Interviewer: The target is a PQQ enzyme-like repeat protein from Sulfurisoma sediminicola, possibly just one domain of it.

Target sequence: MFMFLLLDTRTGQITQVQWNIETEKRFTEPLNLKPLVADGKPGRFTLYPTQNVYTFILLDQVSGNSWQVQWGKNPLITPIN

Starting antibody Fv, numbered sequentially along each chain: VH: QVQLVQSGAEVKKPGSSVKVSCKASGGSSSLYTVSWVRQAPGQGLEWMGWIITFFGTTNYAQKFQGRVIITADESSNTAYMELNSLKSEDTAVYYCAKPGDDDDDYLWPEDYFRLGIWGQGTMVTVSS VL: DIVLTQTPLSLPVSLGDQASISCRSSQSLVDPNLKDNLHWYLQKPGQSPKLLIYKISDRFSGVPDRFSGSGSGTDFTLKISRVEAEDLGVYFCSQADPQARLTFGAGTKLELK

Folding the sequences together gives this model.
């Protein structure tokens, strides 16, 4: 089985999702708890992979702000700019 | 109790290809990531590459780039490693390995690349 | 590529001895993005390798507590508090870089005097 990142493109919220054919092994865990913006439209935020397999870049296409995102058991989201 | 069972030993001529299979059986059969590691007689361990089985995404060691092809069949829980243009120095035992469970209930992404469960190895002999 | 240098290459011991095996990386492994991806494997004669220690110091399931791992930066150590006959074999350190490309040390053979 495996884990996914689910991005709310309106708010910048990321959820770690584990899917499994066995229902009791499915779970979700938010990576960041609060919306990064209050009034976003679909497509405002985009998540980009990097050459580091543990790290993504989250971009707010309106403000130009970006974050380094580390997923996993102890996730982090850290402003770049 | 997950086991990785590999295909049998092979004897090959220089210039030919070999395809080794690696099937997960018993327990949870999810592969996550399958790495291939070889060991020439009397030598150390040499990583060849891995595949993320769900996505088919591969990463190969530079030494094998262009000669190795790693694939997976999710429906049969089987990974394959094909090595082309065989030379005598490719004589080795070829291992597949996957992440093993740790004390946590779930396998996290950072654990996908450590080698918790190993196959029994497949001897490939390249001789004229 | 990150090079792992193990010392010693051969470590003769008597049963009951404490043993210490060193692994030095060519680059620092303390980057949070690497998740401390330094691991230790044991390969007994005629067997596949087995995972002993992952993330520098975490024992894999079923590994006795006489095995311990430590270190940071470029210097890492595997210790065996009291060597038993079942501990004989070749020990490899390994790491995964930020692209999850793996490298192994050359190995340390733990053998009887």
């Amino acid at each position: 089985m495996f884990m996914f990142l689910l991005l709310d493109t309106r708010t910048g919220q990321i959820t770690q999702v584990q899917w499994n054919i066995e229902t009791e092994k499915r779970f979700t865990e938010p990576l960041n708890l609060k919306p990064l913006v209050a009034d976003g439209k679909p497509g405002r935020f985009t998540l980009y992979p990097t050459q580091n397999v543990y790290t993504f870049i989250l971009l707010d296409q309106v403000s130009g702000n970006s974050w380094q995102v580390q997923w996993g058991k102890n996730p982090l989201i850290t402003p770049i700019n | 109790q997950v086991q990785l069972v590999q295909s049998g030993a092979e004897v090959k001529k220089p210039g030919s290809s070999v395809k080794v299979s690696c099937k997960a059986s018993g327990g949870s059969s999810s592969l996550y990531t399958v790495s291939w590691v070889r060991q020439a007689p009397g030598q150390g361990l040499e990583w060849m590459g891995w595949i993320i089985t769900f996505f088919g995404t591969t990463n190969y060691a530079q030494k094998f780039q262009g000669r190795v092809i790693i694939t997976a069949d999710e429906s049969s829980n089987t990974a394959y490693m094909e090595l082309n243009s065989l030379k005598s120095e490719d004589t080795a035992v070829y291992y597949c390995a996957k992440p093993g469970d740790d004390d946590d209930d779930y396998l996290w992404p950072e654990d996908y690349f450590r080698l918790g469960i190993w196959g029994q190895g497949t001897m490939v002999t390249v001789s004229s | 590529d990150i090079v792992l240098t193990q010392t010693p290459l051969s470590l003769p011991v008597s049963l009951g001895d404490q043993a210490s095996i060193s692994c030095r990386s060519s680059q620092s492994l303390v980057d949070p993005n690497l998740k401390d991806n330094l691991h230790w494997y044991l390969q007994k004669p005629g067997q596949s390798p087995k995972l002993l220690i992952y993330k520098i110091s975490d024992r894999f399931s079923g590994v006795p507590d006489r095995f311990s791992g430590s270190g940071s930066g470029t210097d890492f150590t595997l210790k065996i508090s009291r060597v038993e006959a079942e501990d004989l074999g070749v020990y490899f350190c390994s790491q995964a870089d930020p692209q999850a490309r793996l490298t192994f040390g050359a190995g340390t053979k733990l053998e009887l005097k």

Designer: Every structure and binding effect here comes from computation rather than measurement.

Interviewer: In the first trial, does heavy-chain F54L retain, exceed or fall short of the starting design's binding?

Designer: It is predicted to roughly retain it. This CDR-H2 replacement trades an aromatic ring for a smaller aliphatic side chain. Neither version settles reliably on the target, so there are no contacts to compare, and the starting design remains the incumbent.

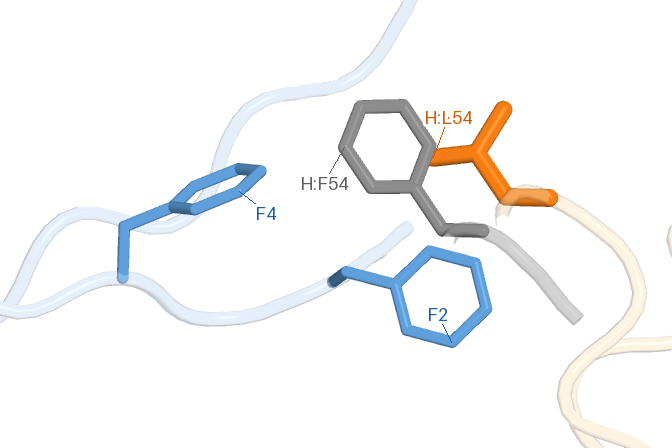
Heavy-chain F54L near target Phe2 and Phe4, with the old side chain gray, the new one orange and target residues blue. In every panel, a dashed line is a polar contact in that particular model; the text goes by what most predictions agree on, which may be fewer bonds.

Interviewer: Comment on whether heavy-chain Y106L favours or disfavours binding.

Designer: It does neither, as modelled. With tyrosine at this CDR-H3 position the antibody's placement is uncertain, and leucine only grazes target Met1. That seems too little to anchor the loop, and the tyrosine stays.

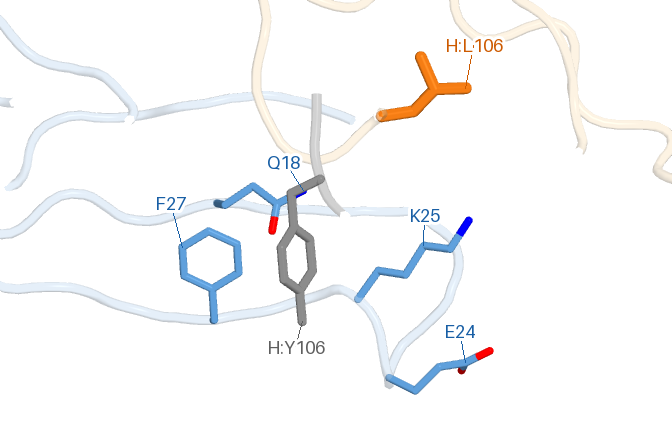
Heavy-chain Y106L with target Gln18, Glu24, Lys25 and Phe27.

Interviewer: With heavy-chain Y106K, is binding tightened or loosened?

Designer: Greatly tightened, by the look of the prediction. The antibody now has a defined position, with heavy-chain Lys106 lying against target Phe27. Lysine's long, flexible stem can cover an aromatic ring while its charged tip stays in water. Its charge might also help organise a CDR-H3 rich in aspartates, though that is inference. This becomes the incumbent.

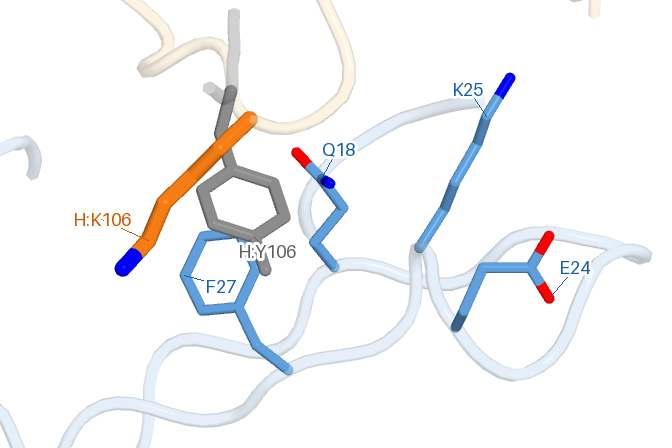
Heavy-chain Y106K with target Gln18, Glu24, Lys25 and Phe27.

Interviewer: Does heavy-chain W108L improve binding?

Designer: No, it makes predicted binding far worse. In the incumbent, this CDR-H3 tryptophan nestles among target Met3, Phe27, Glu29, Gly72 and Lys73. With leucine, the complex loses its reliable arrangement altogether. The broad indole probably bridges a surface that leucine is too small to span, so the tryptophan is kept.

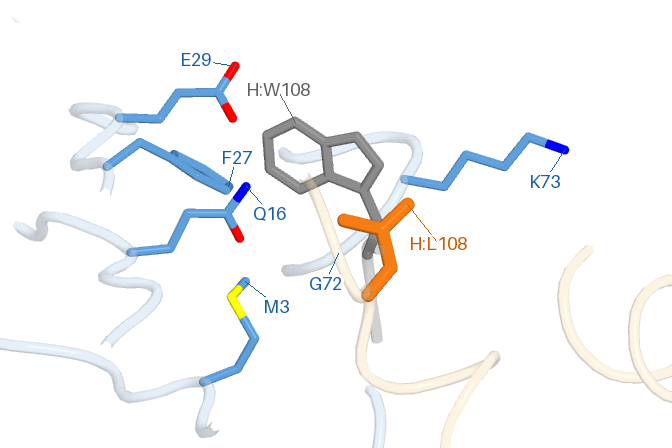
Heavy-chain W108L with target Met3, Gln16, Phe27, Glu29, Gly72 and Lys73.

Interviewer: Determine how heavy-chain K106I compares with the incumbent.

Designer: It falls far short in computed binding. Isoleucine still rests against target Phe27, but the surroundings suffer. Heavy-chain Ser28 loses its hydrogen bond to target Lys25, while heavy-chain Asp105 loses both its backbone hydrogen bond to target Gln18 and its packing against that lysine.

Touching the phenylalanine is evidently not enough. Since tyrosine and leucine also fail to match lysine here, I infer that its charge or flexibility supports the loop's fit. Lysine stays.

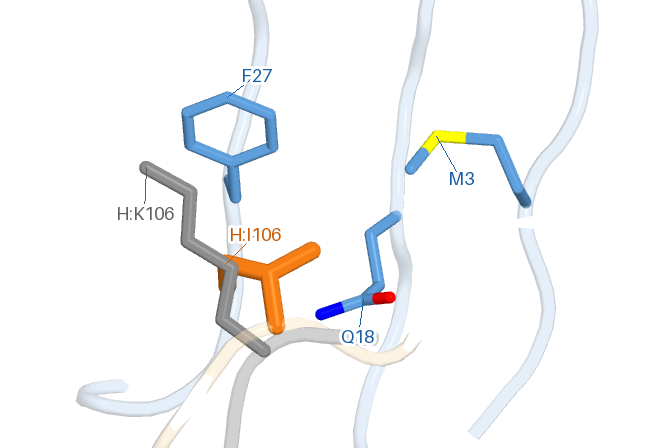
Heavy-chain K106I with target Met3, Gln18 and Phe27.

Interviewer: Is light-chain L34I favourable or unfavourable?

Designer: Neither, according to the prediction. The CDR-L1 leucine brushes target Tyr54, and isoleucine brushes both that residue and target Asn52. Moving a branch on a side chain so lightly engaged apparently matters little, and the incumbent stands.

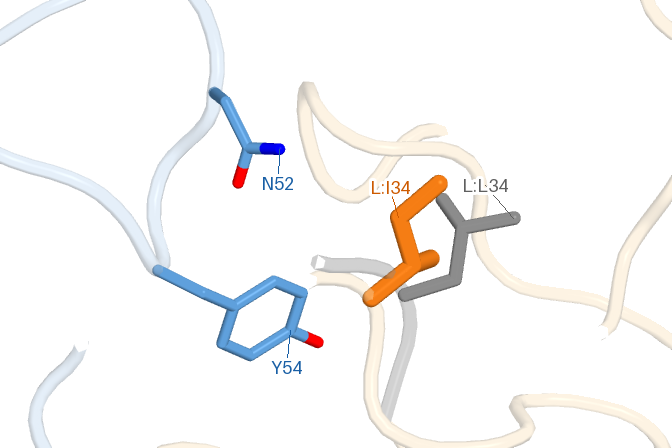
Light-chain L34I with target Asn52 and Tyr54.

Interviewer: Does heavy-chain S28Y tighten or loosen binding?

Designer: Seemingly neither, in the model. The CDR-H1 serine hydrogen-bonds to target Lys25, whereas the bulkier tyrosine only skims target Ile21. Also gone are the salt bridge from heavy-chain Asp105 to target Lys25 and the backbone hydrogen bond from light-chain Pro32 to target Gln70. These polar links appear dispensable, perhaps because water can replace them, but the replacement is not adopted.

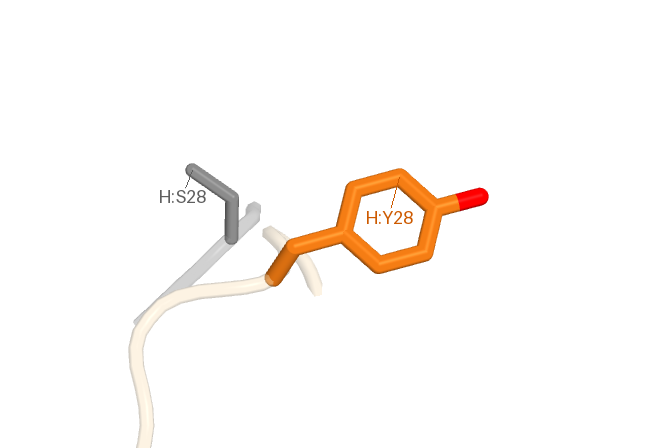
Heavy-chain S28Y, with the old binder laid onto the new pose and no target residue close enough to draw.

Interviewer: Is light-chain K35F an improvement?

Designer: No, it's predicted to be roughly neutral. In CDR-L1, lysine hardly reaches target Gln70, while phenylalanine sits against both Gln70 and Tyr54 of the target. Light-chain Asn33 gains a hydrogen bond to target Gln68 but loses the one to target Thr55, and heavy-chain Phe54 stops packing against target Phe2. The gains and losses may cancel, and we keep the lysine.

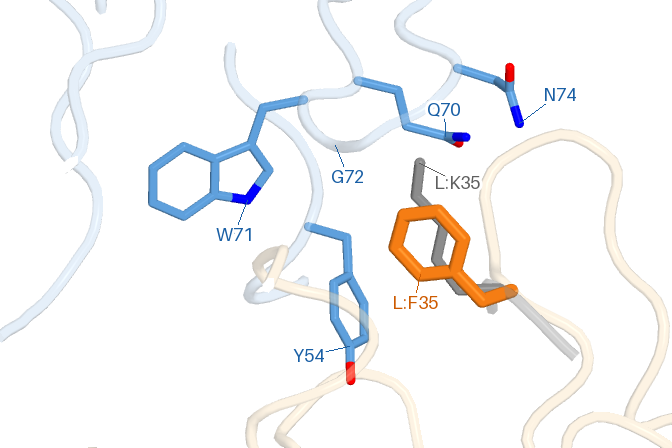
Light-chain K35F with target Tyr54, Gln70, Trp71, Gly72 and Asn74.

Interviewer: Does light-chain Q99D retain, exceed or fall short of the incumbent's binding?

Designer: It is expected to fall far short. This CDR-L3 glutamine makes only glancing contact with target Gln51 and Val53, yet with aspartate no dependable complex emerges. Such faint contacts don't explain so large an effect. A shorter, negatively charged side chain might be costly to shield from water, or might reshape the loop. Glutamine stays.

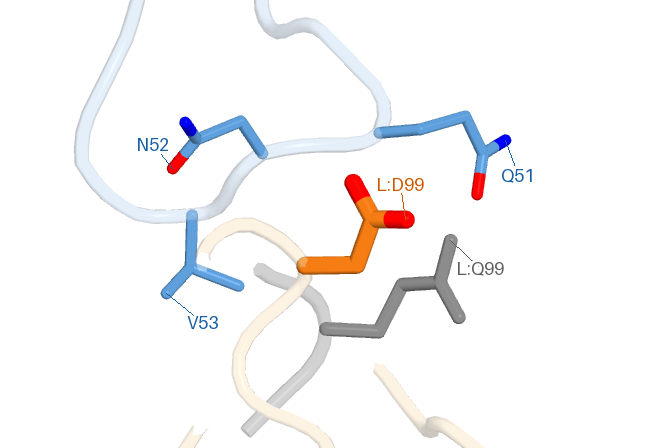
Light-chain Q99D with target Gln51, Asn52 and Val53.

Interviewer: Comment on whether heavy-chain S28K helps or hinders binding.

Designer: It does neither in the computed comparison. Serine's hydrogen bond to target Lys25 gives way to packing between the two lysines. As with tyrosine here, the salt bridge from heavy-chain Asp105 to target Lys25 and the bond from light-chain Pro32 to target Gln70 disappear. The position seems tolerant of very different side chains, and the incumbent keeps serine.

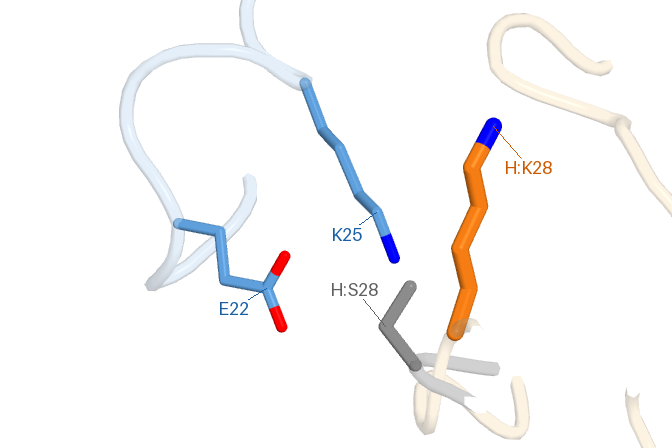
Heavy-chain S28K with target Glu22 and Lys25.

Interviewer: With heavy-chain S29D, is binding tighter or looser?

Designer: Neither, as far as the prediction shows. An acid in CDR-H1 could in principle pair with target Lys25, but aspartate merely grazes it, just as serine does. The same links from heavy-chain Asp105 and light-chain Pro32 drop out again. Nearby opposite charges don't guarantee a salt bridge, and the incumbent is unchanged.

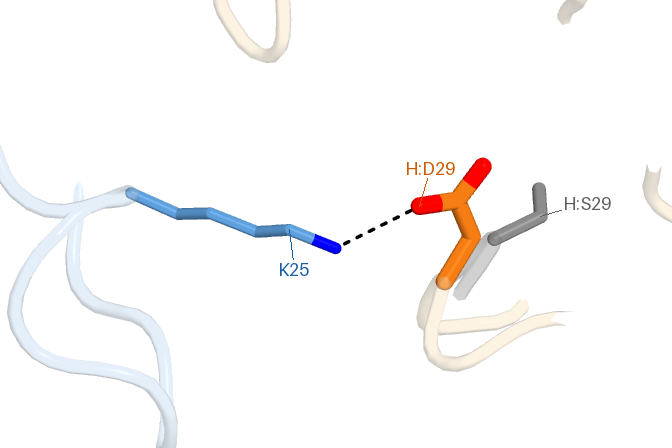
Heavy-chain S29D with target Lys25.

Interviewer: Does light-chain N33H improve binding?

Designer: No, the modelled effect is about neutral. The CDR-L1 asparagine hydrogen-bonds to target Thr55 and Gln70. Histidine instead leans against target Gln70, and the backbone of light-chain Pro32 loses its bond to that residue. Ring contact may compensate for the lost bonds, but asparagine is retained.

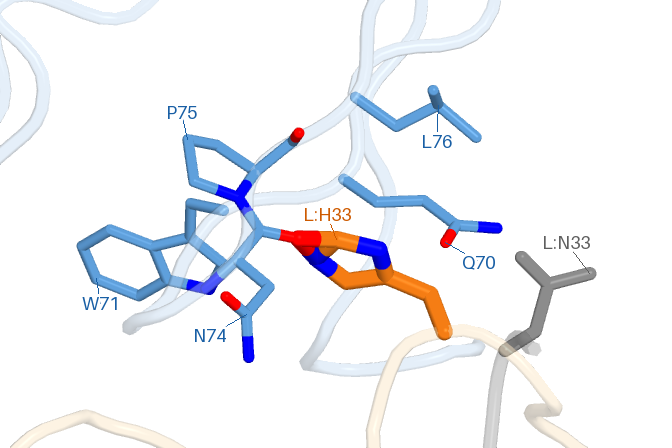
Light-chain N33H with target Gln70, Trp71, Asn74, Pro75 and Leu76, with the old binder laid onto the new pose.

Interviewer: Determine where heavy-chain Y32E stands against the incumbent.

Designer: It exceeds it in predicted binding. The CDR-H1 tyrosine lies against target Met1. Glutamate keeps that packing and adds a hydrogen bond to the methionine's backbone, while heavy-chain Leu107 gains a backbone hydrogen bond to target Gln18. The heavy-chain Asp105 salt bridge and the light-chain Pro32 hydrogen bond are lost, as in several neutral trials.

A carboxylate plausibly suits the exposed backbone at the start of the target chain, though that site could differ if this sequence is part of a longer protein. The new incumbent carries heavy-chain Y106K+Y32E.

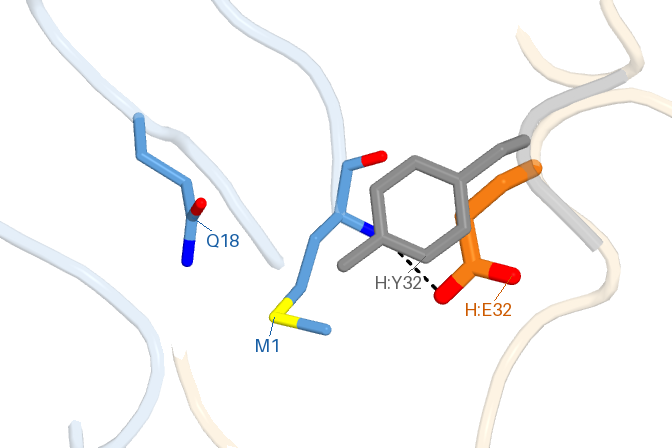
Heavy-chain Y32E with target Met1 and Gln18.

Interviewer: Does light-chain P98M favour or disfavour binding?

Designer: It is computed to do neither. Proline and methionine at this CDR-L3 position both contact target Asn52 and form a backbone-to-backbone hydrogen bond with target Val53. That bond uses no side-chain atoms, which probably explains the tolerance. Proline stays.

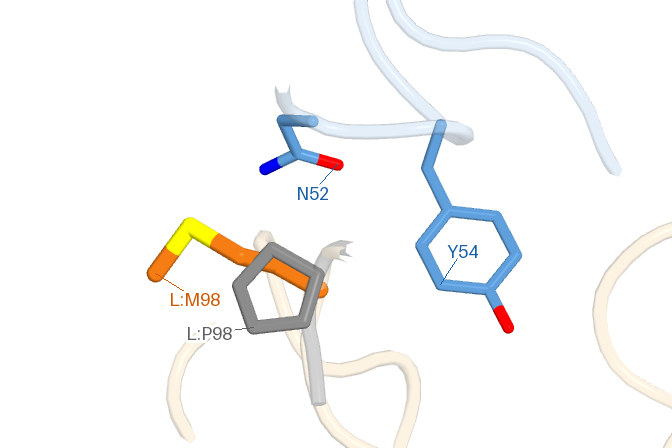
Light-chain P98M with target Asn52 and Tyr54.

Interviewer: With heavy-chain F54Y, is binding tightened or loosened?

Designer: Seemingly neither, going by the model. The incumbent's CDR-H2 phenylalanine lightly touches target Phe4, while tyrosine settles against target Phe2. The ring changes aromatic partners, and the added hydroxyl finds no evident hydrogen bond. The replacement is not carried forward.

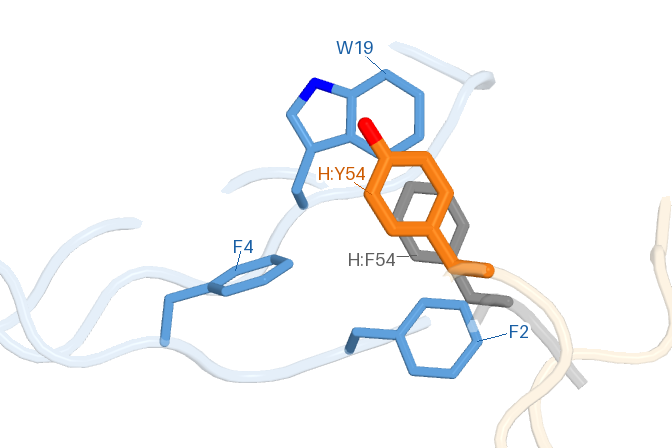
Heavy-chain F54Y with target Phe2, Phe4 and Trp19.

Interviewer: Does heavy-chain P109I improve binding?

Designer: Yes, by a large predicted margin. The CDR-H3 proline contacts target Met3, Trp71 and Gly72. Isoleucine keeps the methionine and tryptophan, leaves the glycine, and reaches target Phe2 and Tyr54. Its branched hydrocarbon probably fills this aromatic-lined patch better, and removing proline's ring may let the loop adjust.

The neighbours do shift. Heavy-chain Trp108 adds contact with target Gln16. Heavy-chain Tyr112 exchanges its hydrogen bond to the backbone of target Met3 for packing against that residue and a hydrogen bond to target Gln18. Heavy-chain Glu32 loses its bond to the backbone of target Met1, and light-chain Ala100 loses its packing against target Val53. The nonpolar fit appears to outweigh those losses, and the incumbent now carries heavy-chain Y106K+Y32E+P109I.

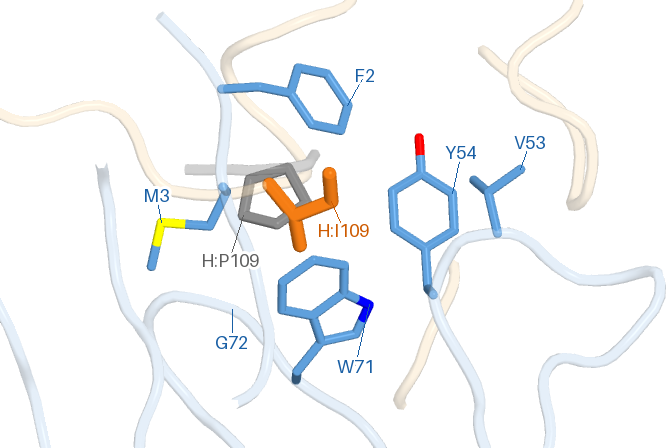
Heavy-chain P109I with target Phe2, Met3, Val53, Tyr54, Trp71 and Gly72.

Interviewer: Does light-chain P32G retain, exceed or fall short of the incumbent's binding?

Designer: It should roughly retain it, the prediction says. The CDR-L1 proline now only skims target Gln70, whereas flexible glycine makes a backbone hydrogen bond to it. Meanwhile, light-chain Asn33 loses its bond to target Thr55. This looks like an even trade, and proline is kept.

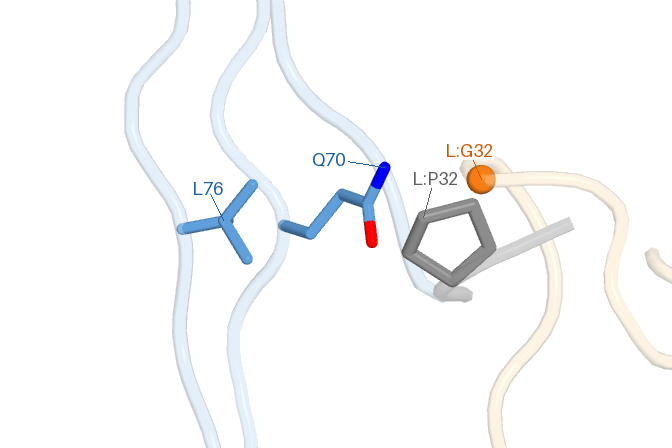
Light-chain P32G with target Gln70 and Leu76.

Interviewer: Comment on whether light-chain D58E favours or disfavours binding.

Designer: It is expected to do neither. This CDR-L2 residue has no lasting contact with the target as either aspartate or glutamate. Lengthening the side chain preserves the charge without finding it a partner, so the incumbent stands.

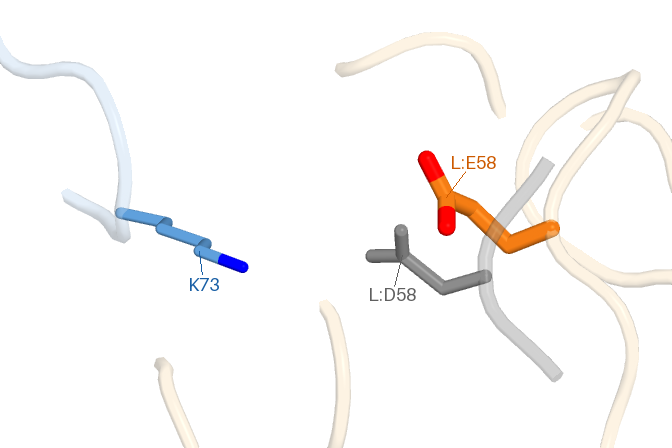
Light-chain D58E with target Lys73.

Interviewer: Which design is best overall?

Designer: The one with heavy-chain Y106K+Y32E+P109I and the original light chain. It is predicted to bind far better than the start, and its modelled interface is well defined.

Its sequence is: VH: QVQLVQSGAEVKKPGSSVKVSCKASGGSSSLETVSWVRQAPGQGLEWMGWIITFFGTTNYAQKFQGRVIITADESSNTAYMELNSLKSEDTAVYYCAKPGDDDDDKLWIEDYFRLGIWGQGTMVTVSS VL: DIVLTQTPLSLPVSLGDQASISCRSSQSLVDPNLKDNLHWYLQKPGQSPKLLIYKISDRFSGVPDRFSGSGSGTDFTLKISRVEAEDLGVYFCSQADPQARLTFGAGTKLELK

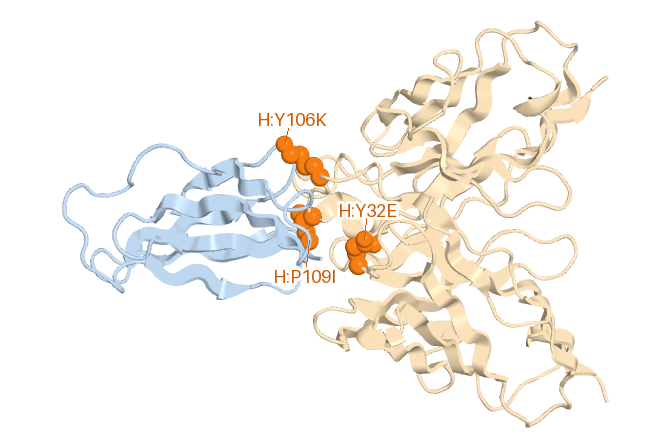
The whole final complex, with the target pale blue, the binder pale orange and side chains that differ from the start shown as orange spheres.

Interviewer: What does this target want from a binder?

Designer: The predictions favour a CDR-H3 that fits its hydrophobic and aromatic surface closely. Heavy-chain position 108 wants a broad ring, with tryptophan spanning target Met3, Gln16, Phe27, Glu29, Gly72 and Lys73. Heavy-chain 109 suits a branched hydrophobe, isoleucine, against target Phe2, Met3, Tyr54 and Trp71. Heavy-chain 106 does best with lysine beside target Phe27, and in CDR-H1, heavy-chain 32 prefers glutamate to tyrosine beside target Met1.

Around that core, heavy-chain Ile52, Phe54 and Phe55 cover target Phe2 and Phe4. Target Gln18 hydrogen-bonds with heavy-chain Tyr112 and the backbones of heavy-chain Asp105 and Leu107, while heavy-chain Glu110 bonds to the backbone of target Lys73. Light-chain Asn33 bonds to target Thr55, and the backbone of light-chain Pro98 to that of target Val53. Most of these supporting residues are not varied, so their individual worth is uncertain.

The predictions argue against shrinking heavy-chain Trp108 to leucine, putting a purely hydrophobic side chain at heavy-chain 106, or placing aspartate at light-chain 99. They show little to gain from reshuffling the polar contacts around target Lys25 and Gln70.